User: What is the target?

Advisor: It is a bacterial TY-Chap central domain-containing protein, possibly just one domain of it. The site spans a helix face and nearby strands and loops. Every structure and outcome here is computed, with effects on binding inferred from modelled complexes rather than measured.

User: These are the sequences.

Target: MGLSPCVSSRLEPDGMLPLFASPEQRVRARIAQCLHEMVDIDTVLMEDDNYRLIRGSAVLYLSIAPWGAREVLVRCTSYVVVGATIDAELMAFLLESNSRVTFGAFSVDEDQDILFEYALIATHANKYELKEAIKAVAKAVDDYDNKIINRWGGETSYKVLFGVDAD

Starting 74-residue minibinder: RRSERQRIIDAFAARARERLRRRGYDAAKSFVAIFLIASEDGRELYAIMAFPPGRRRPIVFLGYADTLELEEAR

Co-folded model of the target and the binder:
């Protein structure tokens, strides 16, 4: 019964189902297109229709969610270093590093993990803006993970997740 | 341990890859994206976007979570 074409066509002017009617659906479709077009990225679709992305040594989490009544938030997060010694010198380094990155910011969470996160209202973002957001987070991870580990210890989230270093 | 939603997503992906294989695409190298697009009368409808290698436009399927049968969208 729910397989009737007539039921689906009642939502469309000429009997065609609108594939992506809501802003969230359109952003999700655009992100799927972006991920397909990006080279050197591995993707895993997660339980809540979000993604885990692997680009080089960077492990990123991409989430898509409603923002208010009509907008869509895209957030890209990475755990840059896990298990570093969080002292005043490292905190100052992260603050200084934030003044140098163009998009996103480092932070330290309640588990003492060092994060990098970039979020944007993506309702009308084009594919370039979405790809650049993902690349910005990946670049920040790649640029800083070893700098932090070499001075304050810890491990990359890639090593924590897979048990080996990235190639 | 997978949730019920993850099991549904995995099943849709496998069925989409089978449909790609039947068309002669390299299903193992194809990207597949899946997300919920409607939830009505206790039924969940998903979109399954399949991108074979070298193809810019996706092949899009629709499927209800309770049957897992794919129908190609136009």
């Amino acid at each position: 019964m729910g397989l009737s074409p007539c039921v689906s066509s009642r939502l469309e002017p000429d009997g065609m189902l609108p594939l992506f009617a809501s802003p969230e659906q359109r952003v999700r479709a655009r992100i799927a297109q972006c991920l397909h077009e990006m080279v050197d990225i591995d993707t895993v679709l997660m339980e809540d229709d979000n993604y885990r992305l692997i680009r080089g040594s960077a492990v990123l989490y991409l989430s898509i969610a409603p923002w208010g009544a009509r907008e869509v938030l895209v957030r890209c997060t990475s755990y840059v270093v896990v298990g570093a010694t969080i002292d005043a010198e490292l905190m100052a380094f992260l603050l200084e590093s934030n003044s140098r990155v163009t998009f996103g910011a480092f932070s330290v969470d309640e588990d003492q993990d060092i994060l990098f996160e970039y979020a944007l209202i993506a309702t009308h973002a084009n594919k370039y803006e979405l790809k650049e957001a993902i690349k910005a987070v990946a670049k920040a991870v790649d640029d800083y993970d070893n700098k932090i580990i070499n001075r304050w210890g810890g491990e990359t989230s890639y090593k924590v997740l897979f048990g080996v270093d990235a190639d | 341990r997978r949730s019920e939603r993850q099991r549904i997503i995995d099943a849709f992906a496998a069925r989409a890859r089978e449909r790609l294989r039947r068309r002669g695409y390299d299903a193992a190298k194809s990207f597949v994206a899946i997300f919920l697009i409607a939830s009505e009368d206790g039924r969940e409808l998903y979109a399954i976007m399949a991108f074979p290698p070298g193809r810019r436009r996706p092949i899009v399927f629709l499927g209800y979570a309770d049957t897992l049968e794919l129908e190609e969208a136009r």

The first variant combines F35N, F51Y and P52I. Binder Phe35 rests on the target's Phe20, Gln25, Arg28 and Ala29, Phe51 on its Ala32, Gln33 and His36, and Pro52 grazes His36. What happens?

Advisor: The predicted effect is strongly negative, and no reliable pose emerges. A small, polar asparagine probably cannot replace the ring on that largely nonpolar patch, though all three mutations may contribute.

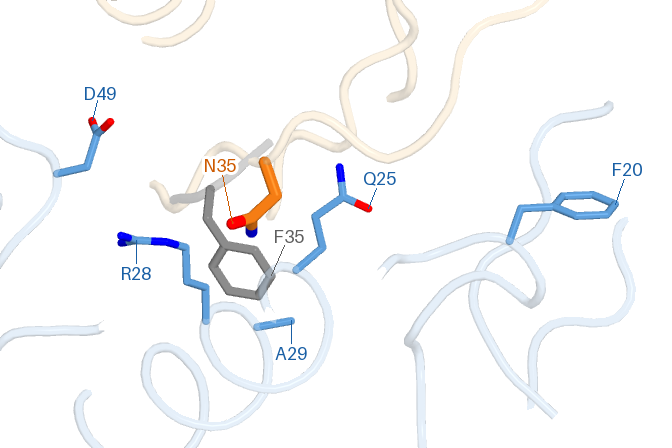
F35N beside target Phe20, Gln25, Arg28 and Ala29, with the old side chain gray, the new orange and target residues blue. Throughout, dashed lines are the polar contacts of just the one model drawn; a bond that most other predictions lack is treated as absent in the text.

User: What about S3F, F31M and R43A? Ser3 hydrogen-bonds to target Glu47, Phe31 lies against target Ala32, Leu35, His36 and Thr43, and Arg43 has no stable partner.

Advisor: They are predicted to impair binding. Phe3 loses the hydrogen bond and Met31 keeps only Ala32 and His36; either loss could matter. The starting design remains the parent sequence.

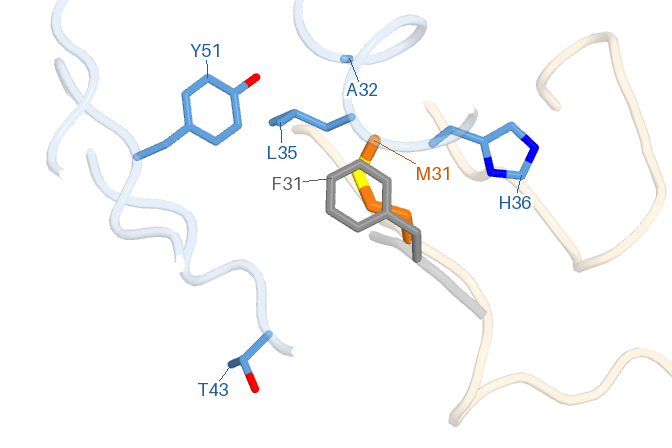
F31M with target Ala32, Leu35, His36 and Thr43.

User: And E4R, I37L, R55E and R56E? Glu4 has no steady contact. Ile37 touches target Gln25, and the backbones of Ile37, Arg55 and Arg56 hydrogen-bond to target Gln25, His36 and Gln33, respectively.

Advisor: The modelled interface improves greatly, making this the parent sequence. The backbone bonds survive, and Leu37 also reaches target Phe20. That added packing may help, even as Glu56 sits near the like-charged target Glu37, but no mutation is isolated.

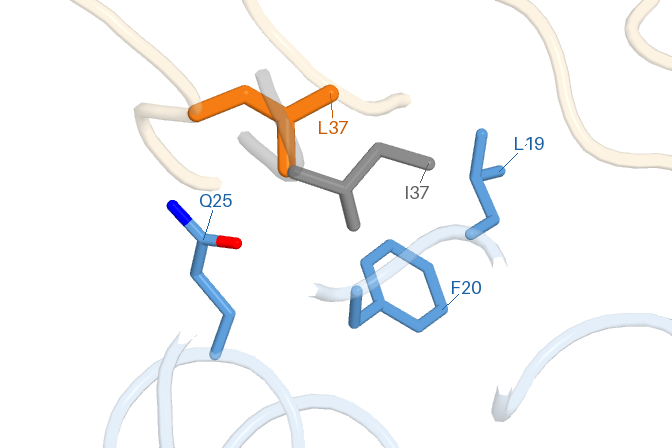
I37L with target Leu19, Phe20 and Gln25.

User: How do F35S, L37R and R74F fare? Phe35 and Leu37 share target Phe20 and Gln25, while Arg74 has no lasting contact.

Advisor: Predicted binding is severely impaired, with no dependable pose. Serine and arginine likely strip the hydrophobic cover from Phe20.

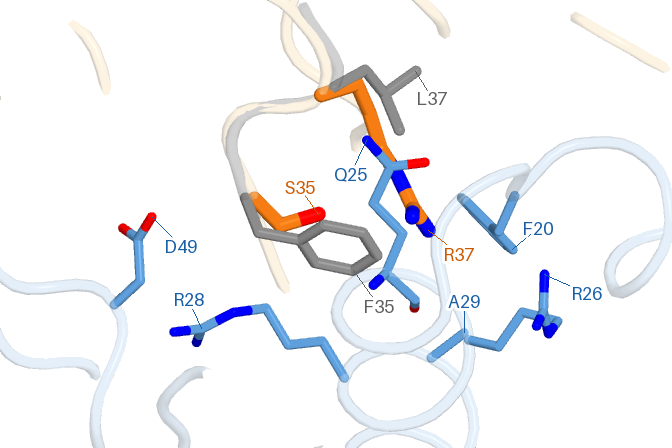
L37R and F35S overlaid on the parent's pose, near target Phe20, Gln25 and Arg28.

User: Take S3T, F35D, E56Y and V60M. Ser3 bonds to target Glu47, Phe35 covers the Phe20 patch, Glu56's backbone binds target Gln33, and Val60 touches target Met16 and Leu19.

Advisor: The modelled interface deteriorates sharply, leaving the placement uncertain. One suspect is Asp35, since burying a charge costs it favorable contact with water.

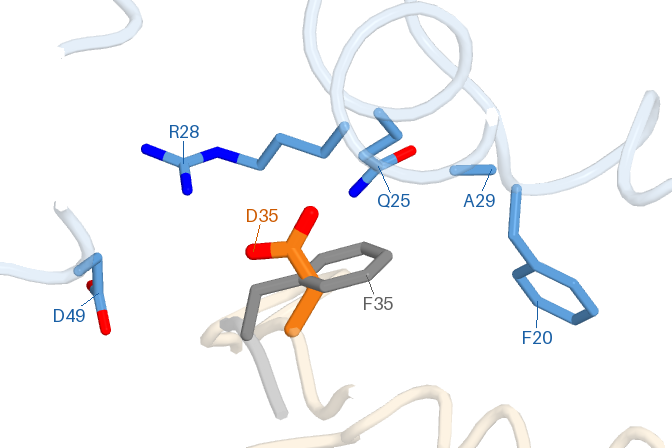
F35D with target Phe20, Gln25, Arg28 and Asp49.

User: What of F31Y, F35E, L37V and E55S? Phe31 and Phe35 lie along the target helix, Leu37 meets target Phe20 and Gln25, and Glu55's backbone binds target His36.

Advisor: The predicted effect is heavily negative, without a trustworthy pose. Position 35 again turns polar, a plausible cause, though the other mutations cannot be cleared.

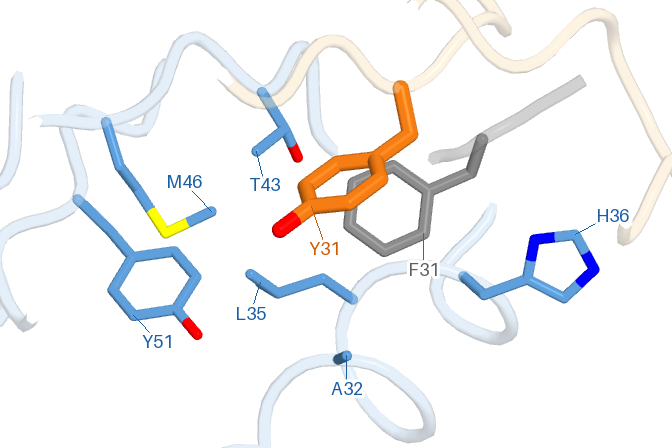
F31Y with target Ala32, Leu35, His36 and Thr43.

User: And Q6N, I9V, M49V and E55Y? Gln6 brushes target residues 45 to 47, Ile9 touches target Leu45, Met49 contacts target Phe20, Ala29 and Ala32, and Glu55 has its backbone bond.

Advisor: They are predicted to impair binding greatly, and the complex cannot be confidently modelled. Three side chains shorten, and valine may lack methionine's reach to the target helix.

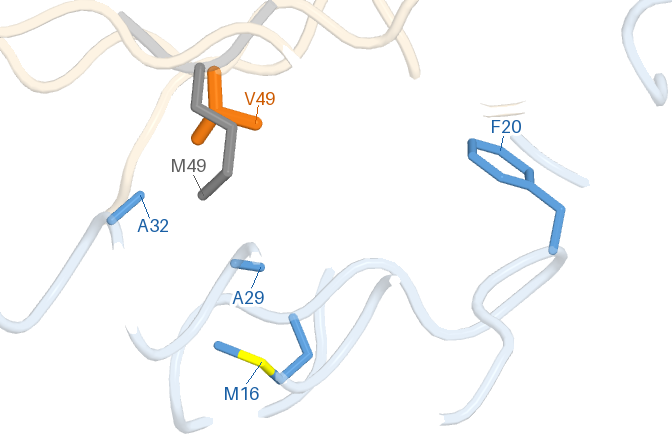
M49V with target Met16, Phe20, Ala29 and Ala32.

User: Consider F51V, E55W, L62M and A73G. Phe51 covers target Ala32, Gln33 and His36, Glu55 bonds to that histidine, and Leu62 touches target Leu19, which Ala73 skims.

Advisor: The modelled interface deteriorates badly, with no convincing pose. Valine perhaps leaves a gap where the ring lay, among other possible causes.

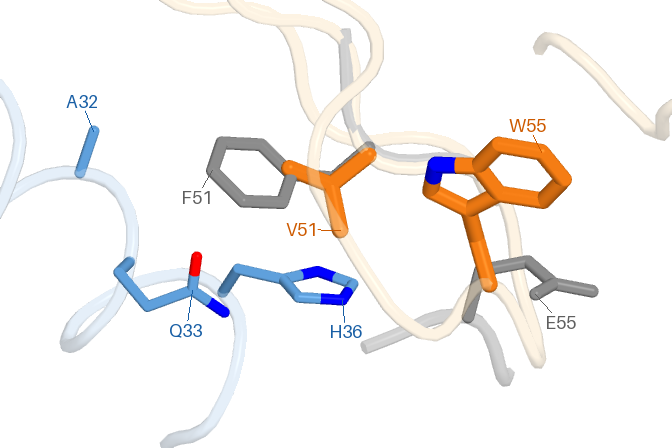
F51V and E55W overlaid on the parent's pose, beside target Ala32, Gln33 and His36.

User: What about L37F, F51M, E56D and P58D? Leu37 meets target Phe20 and Gln25, Phe51 and Glu56 both contact target Gln33, and Pro58 rests on target Met16.

Advisor: The predicted effect is large and negative, and the pose is unresolved. Crowding at 37, losing the ring at 51 or a charge beside target Met16 could each be responsible.

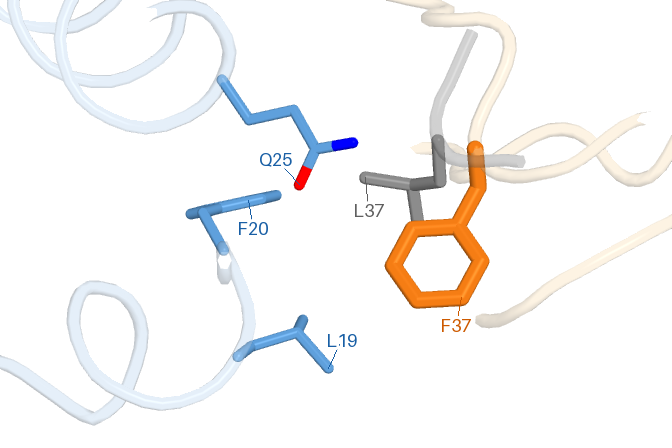
L37F overlaid on the parent's pose, near target Leu19, Phe20 and Gln25.

User: And the pair R5I and L37H? Arg5 forms a salt bridge with target Asp49 and bonds to the backbone of target Glu47. Leu37 sits on target Phe20 and Gln25.

Advisor: The pair is predicted to impair binding severely. Ile5 merely leans on Glu47. His37 keeps leucine's contacts and adds target Leu19, but the pose shifts and binder Phe35 leaves Gln25. The lost salt bridge and the more polar histidine are both plausible causes.

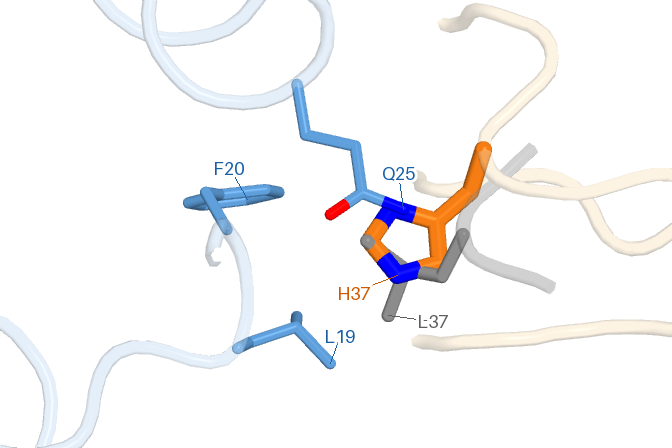
L37H with target Leu19, Phe20 and Gln25.

User: What do F35I and E55Y do? Phe35 touches target Phe20, Gln25, Arg28, Ala29 and Asp49, and Glu55's backbone binds target His36.

Advisor: Predicted binding is essentially unchanged, so the parent sequence stays. Ile35 keeps every partner but Asp49, and Tyr55 retains the backbone bond, with small gains and losses elsewhere. Position 35 apparently needs hydrophobic bulk more than a ring, and E55Y alone probably does not explain the earlier variant containing it.

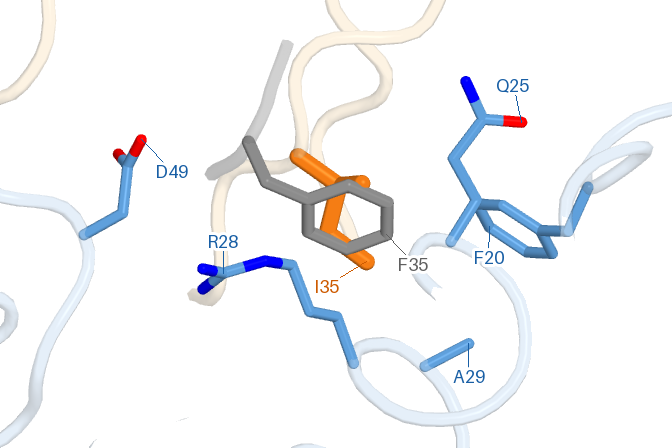
F35I with target Phe20, Gln25, Arg28 and Ala29.

User: How about I34V and R57E? Ile34 rests on target Leu45, and Arg57 has no regular partner.

Advisor: The predicted effect is positive, and this becomes the parent sequence. Val34 only grazes target Met46, and Glu57 finds no steady contact. Binder Ser3 and Arg5 trade their bonds to target Glu47 for contacts with Asp48, while Gln6 gains a bond to Met46's backbone. The benefit may come indirectly from this rearrangement.

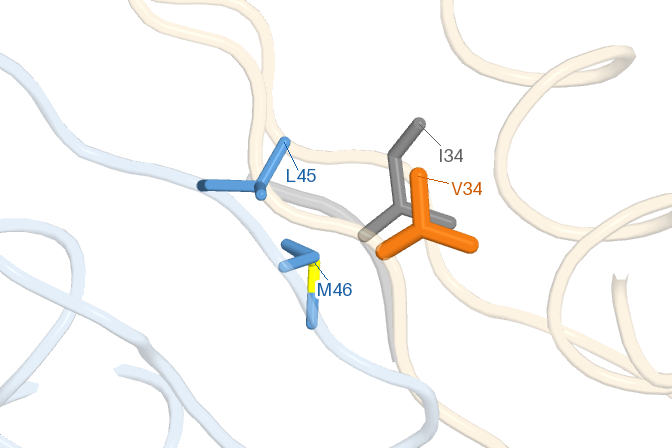
I34V with target Leu45 and Met46.

User: And F31L, A38K and L62I? Phe31 now touches target Ala32, Leu35, His36, Val44 and Tyr51, Leu62 touches target Leu19, and Ala38 has no stable contact.

Advisor: These are predicted to improve binding and are carried forward. Leu31 keeps all but Tyr51, Ile62 holds Leu19, and Lys38 has no steady partner. Binder Val60 gains target Leu17, hinting at a better fit, but the contacts do not single out a cause.

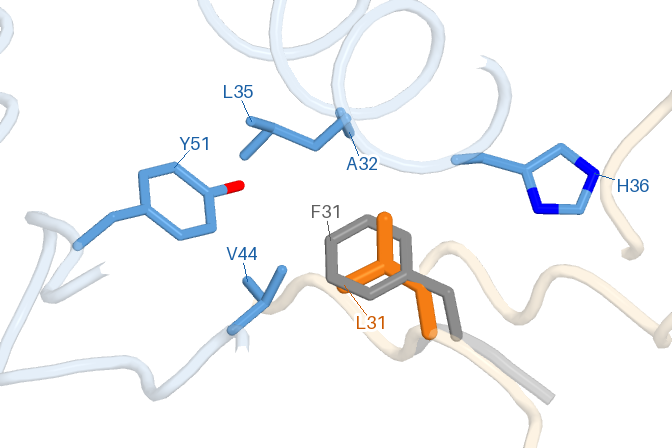
F31L with target Ala32, Leu35, His36 and Val44.

User: What about R5M, Q6D, I9R and V60N? Arg5 pairs with target Asp49, Gln6 hydrogen-bonds to target Met46 and Asp48, Ile9 lies against both, and Val60 touches target Leu17.

Advisor: The modelled interface deteriorates drastically, and no pose is credible. Removing a positive charge and adding aspartate beside the acidic target loop likely hurts, as may replacing two hydrophobic side chains.

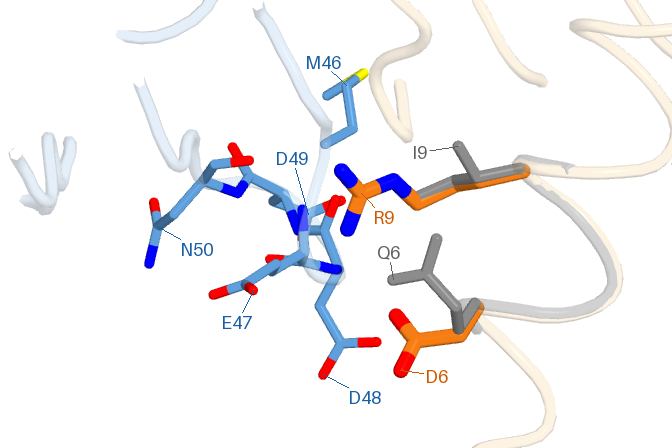
Q6D and I9R overlaid on the parent's pose, near target Met46, Glu47, Asp48 and Asp49.

User: Take Q6L, F35Y, L37Y and E56Q. Gln6 bonds to target Met46 and Asp48, Phe35 and Leu37 cover target Phe20 and Gln25, and Glu56's backbone binds target Gln33.

Advisor: The predicted effect is strongly negative, with no reliable placement. Leucine's side chain cannot hydrogen-bond, and two tyrosines may overfill the patch.

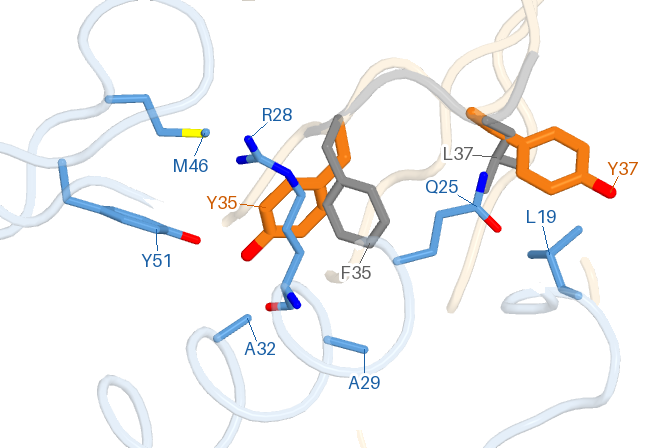
F35Y and L37Y overlaid on the parent's pose, near target Leu19, Gln25, Arg28 and Ala29.

User: And A33I with E55V? Ala33 lightly touches target Ala32, Met46 and Tyr51, and Glu55's backbone binds target His36.

Advisor: They are predicted to impair binding greatly. Ile33 presses on all three partners and Val55 keeps the backbone bond. Binder Val34 and Met49 gain contacts, but Leu31 loses target Ala32. Isoleucine may wedge the surfaces apart, though the contacts leave the size of the decline unexplained.

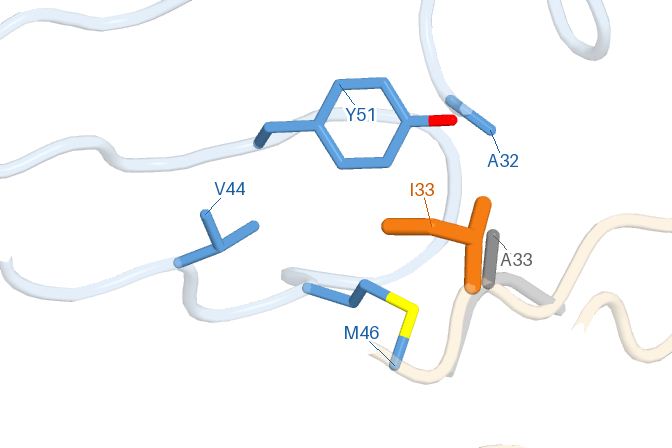
A33I with target Ala32, Val44, Met46 and Tyr51.

User: Which design is best overall?

Advisor: The one carrying E4R, F31L, I34V, I37L, A38K, R55E, R56E, R57E and L62I. Its interface is confidently modelled, and its predicted binding is far better than the start's.

Final sequence: RRSRRQRIIDAFAARARERLRRRGYDAAKSLVAVFLLKSEDGRELYAIMAFPPGEEEPIVFIGYADTLELEEAR

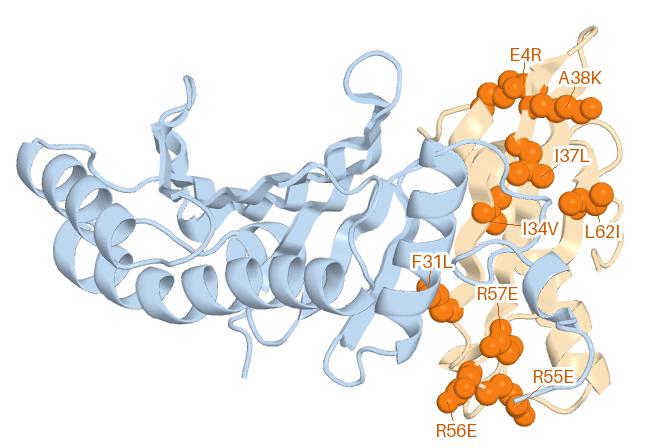
The final complex, with the target pale blue, the binder pale orange and mutated side chains as orange spheres.

User: What does this target want from a binder?

Advisor: The predictions favor a hydrophobic sheet face against the target helix and Phe20: leucine at binder positions 31 and 37, phenylalanine or isoleucine at 35, methionine at 49 and phenylalanine at 51. Binder Val60 and Ile62 cover target Leu17 and Leu19, while the backbone at 55 and 56 bonds to target His36 and Gln33. Along target residues 46 to 49, they favor binder Ser3 and Gln6 for hydrogen bonds, Arg5 for the salt bridge and Ile9 for packing.

Since mutations came in groups, the warnings are inferences: avoid polar or charged side chains at binder positions 35 and 37, rings at 37, smaller residues at 49 and 51, extra bulk at 33, and losing the positive charge at 5.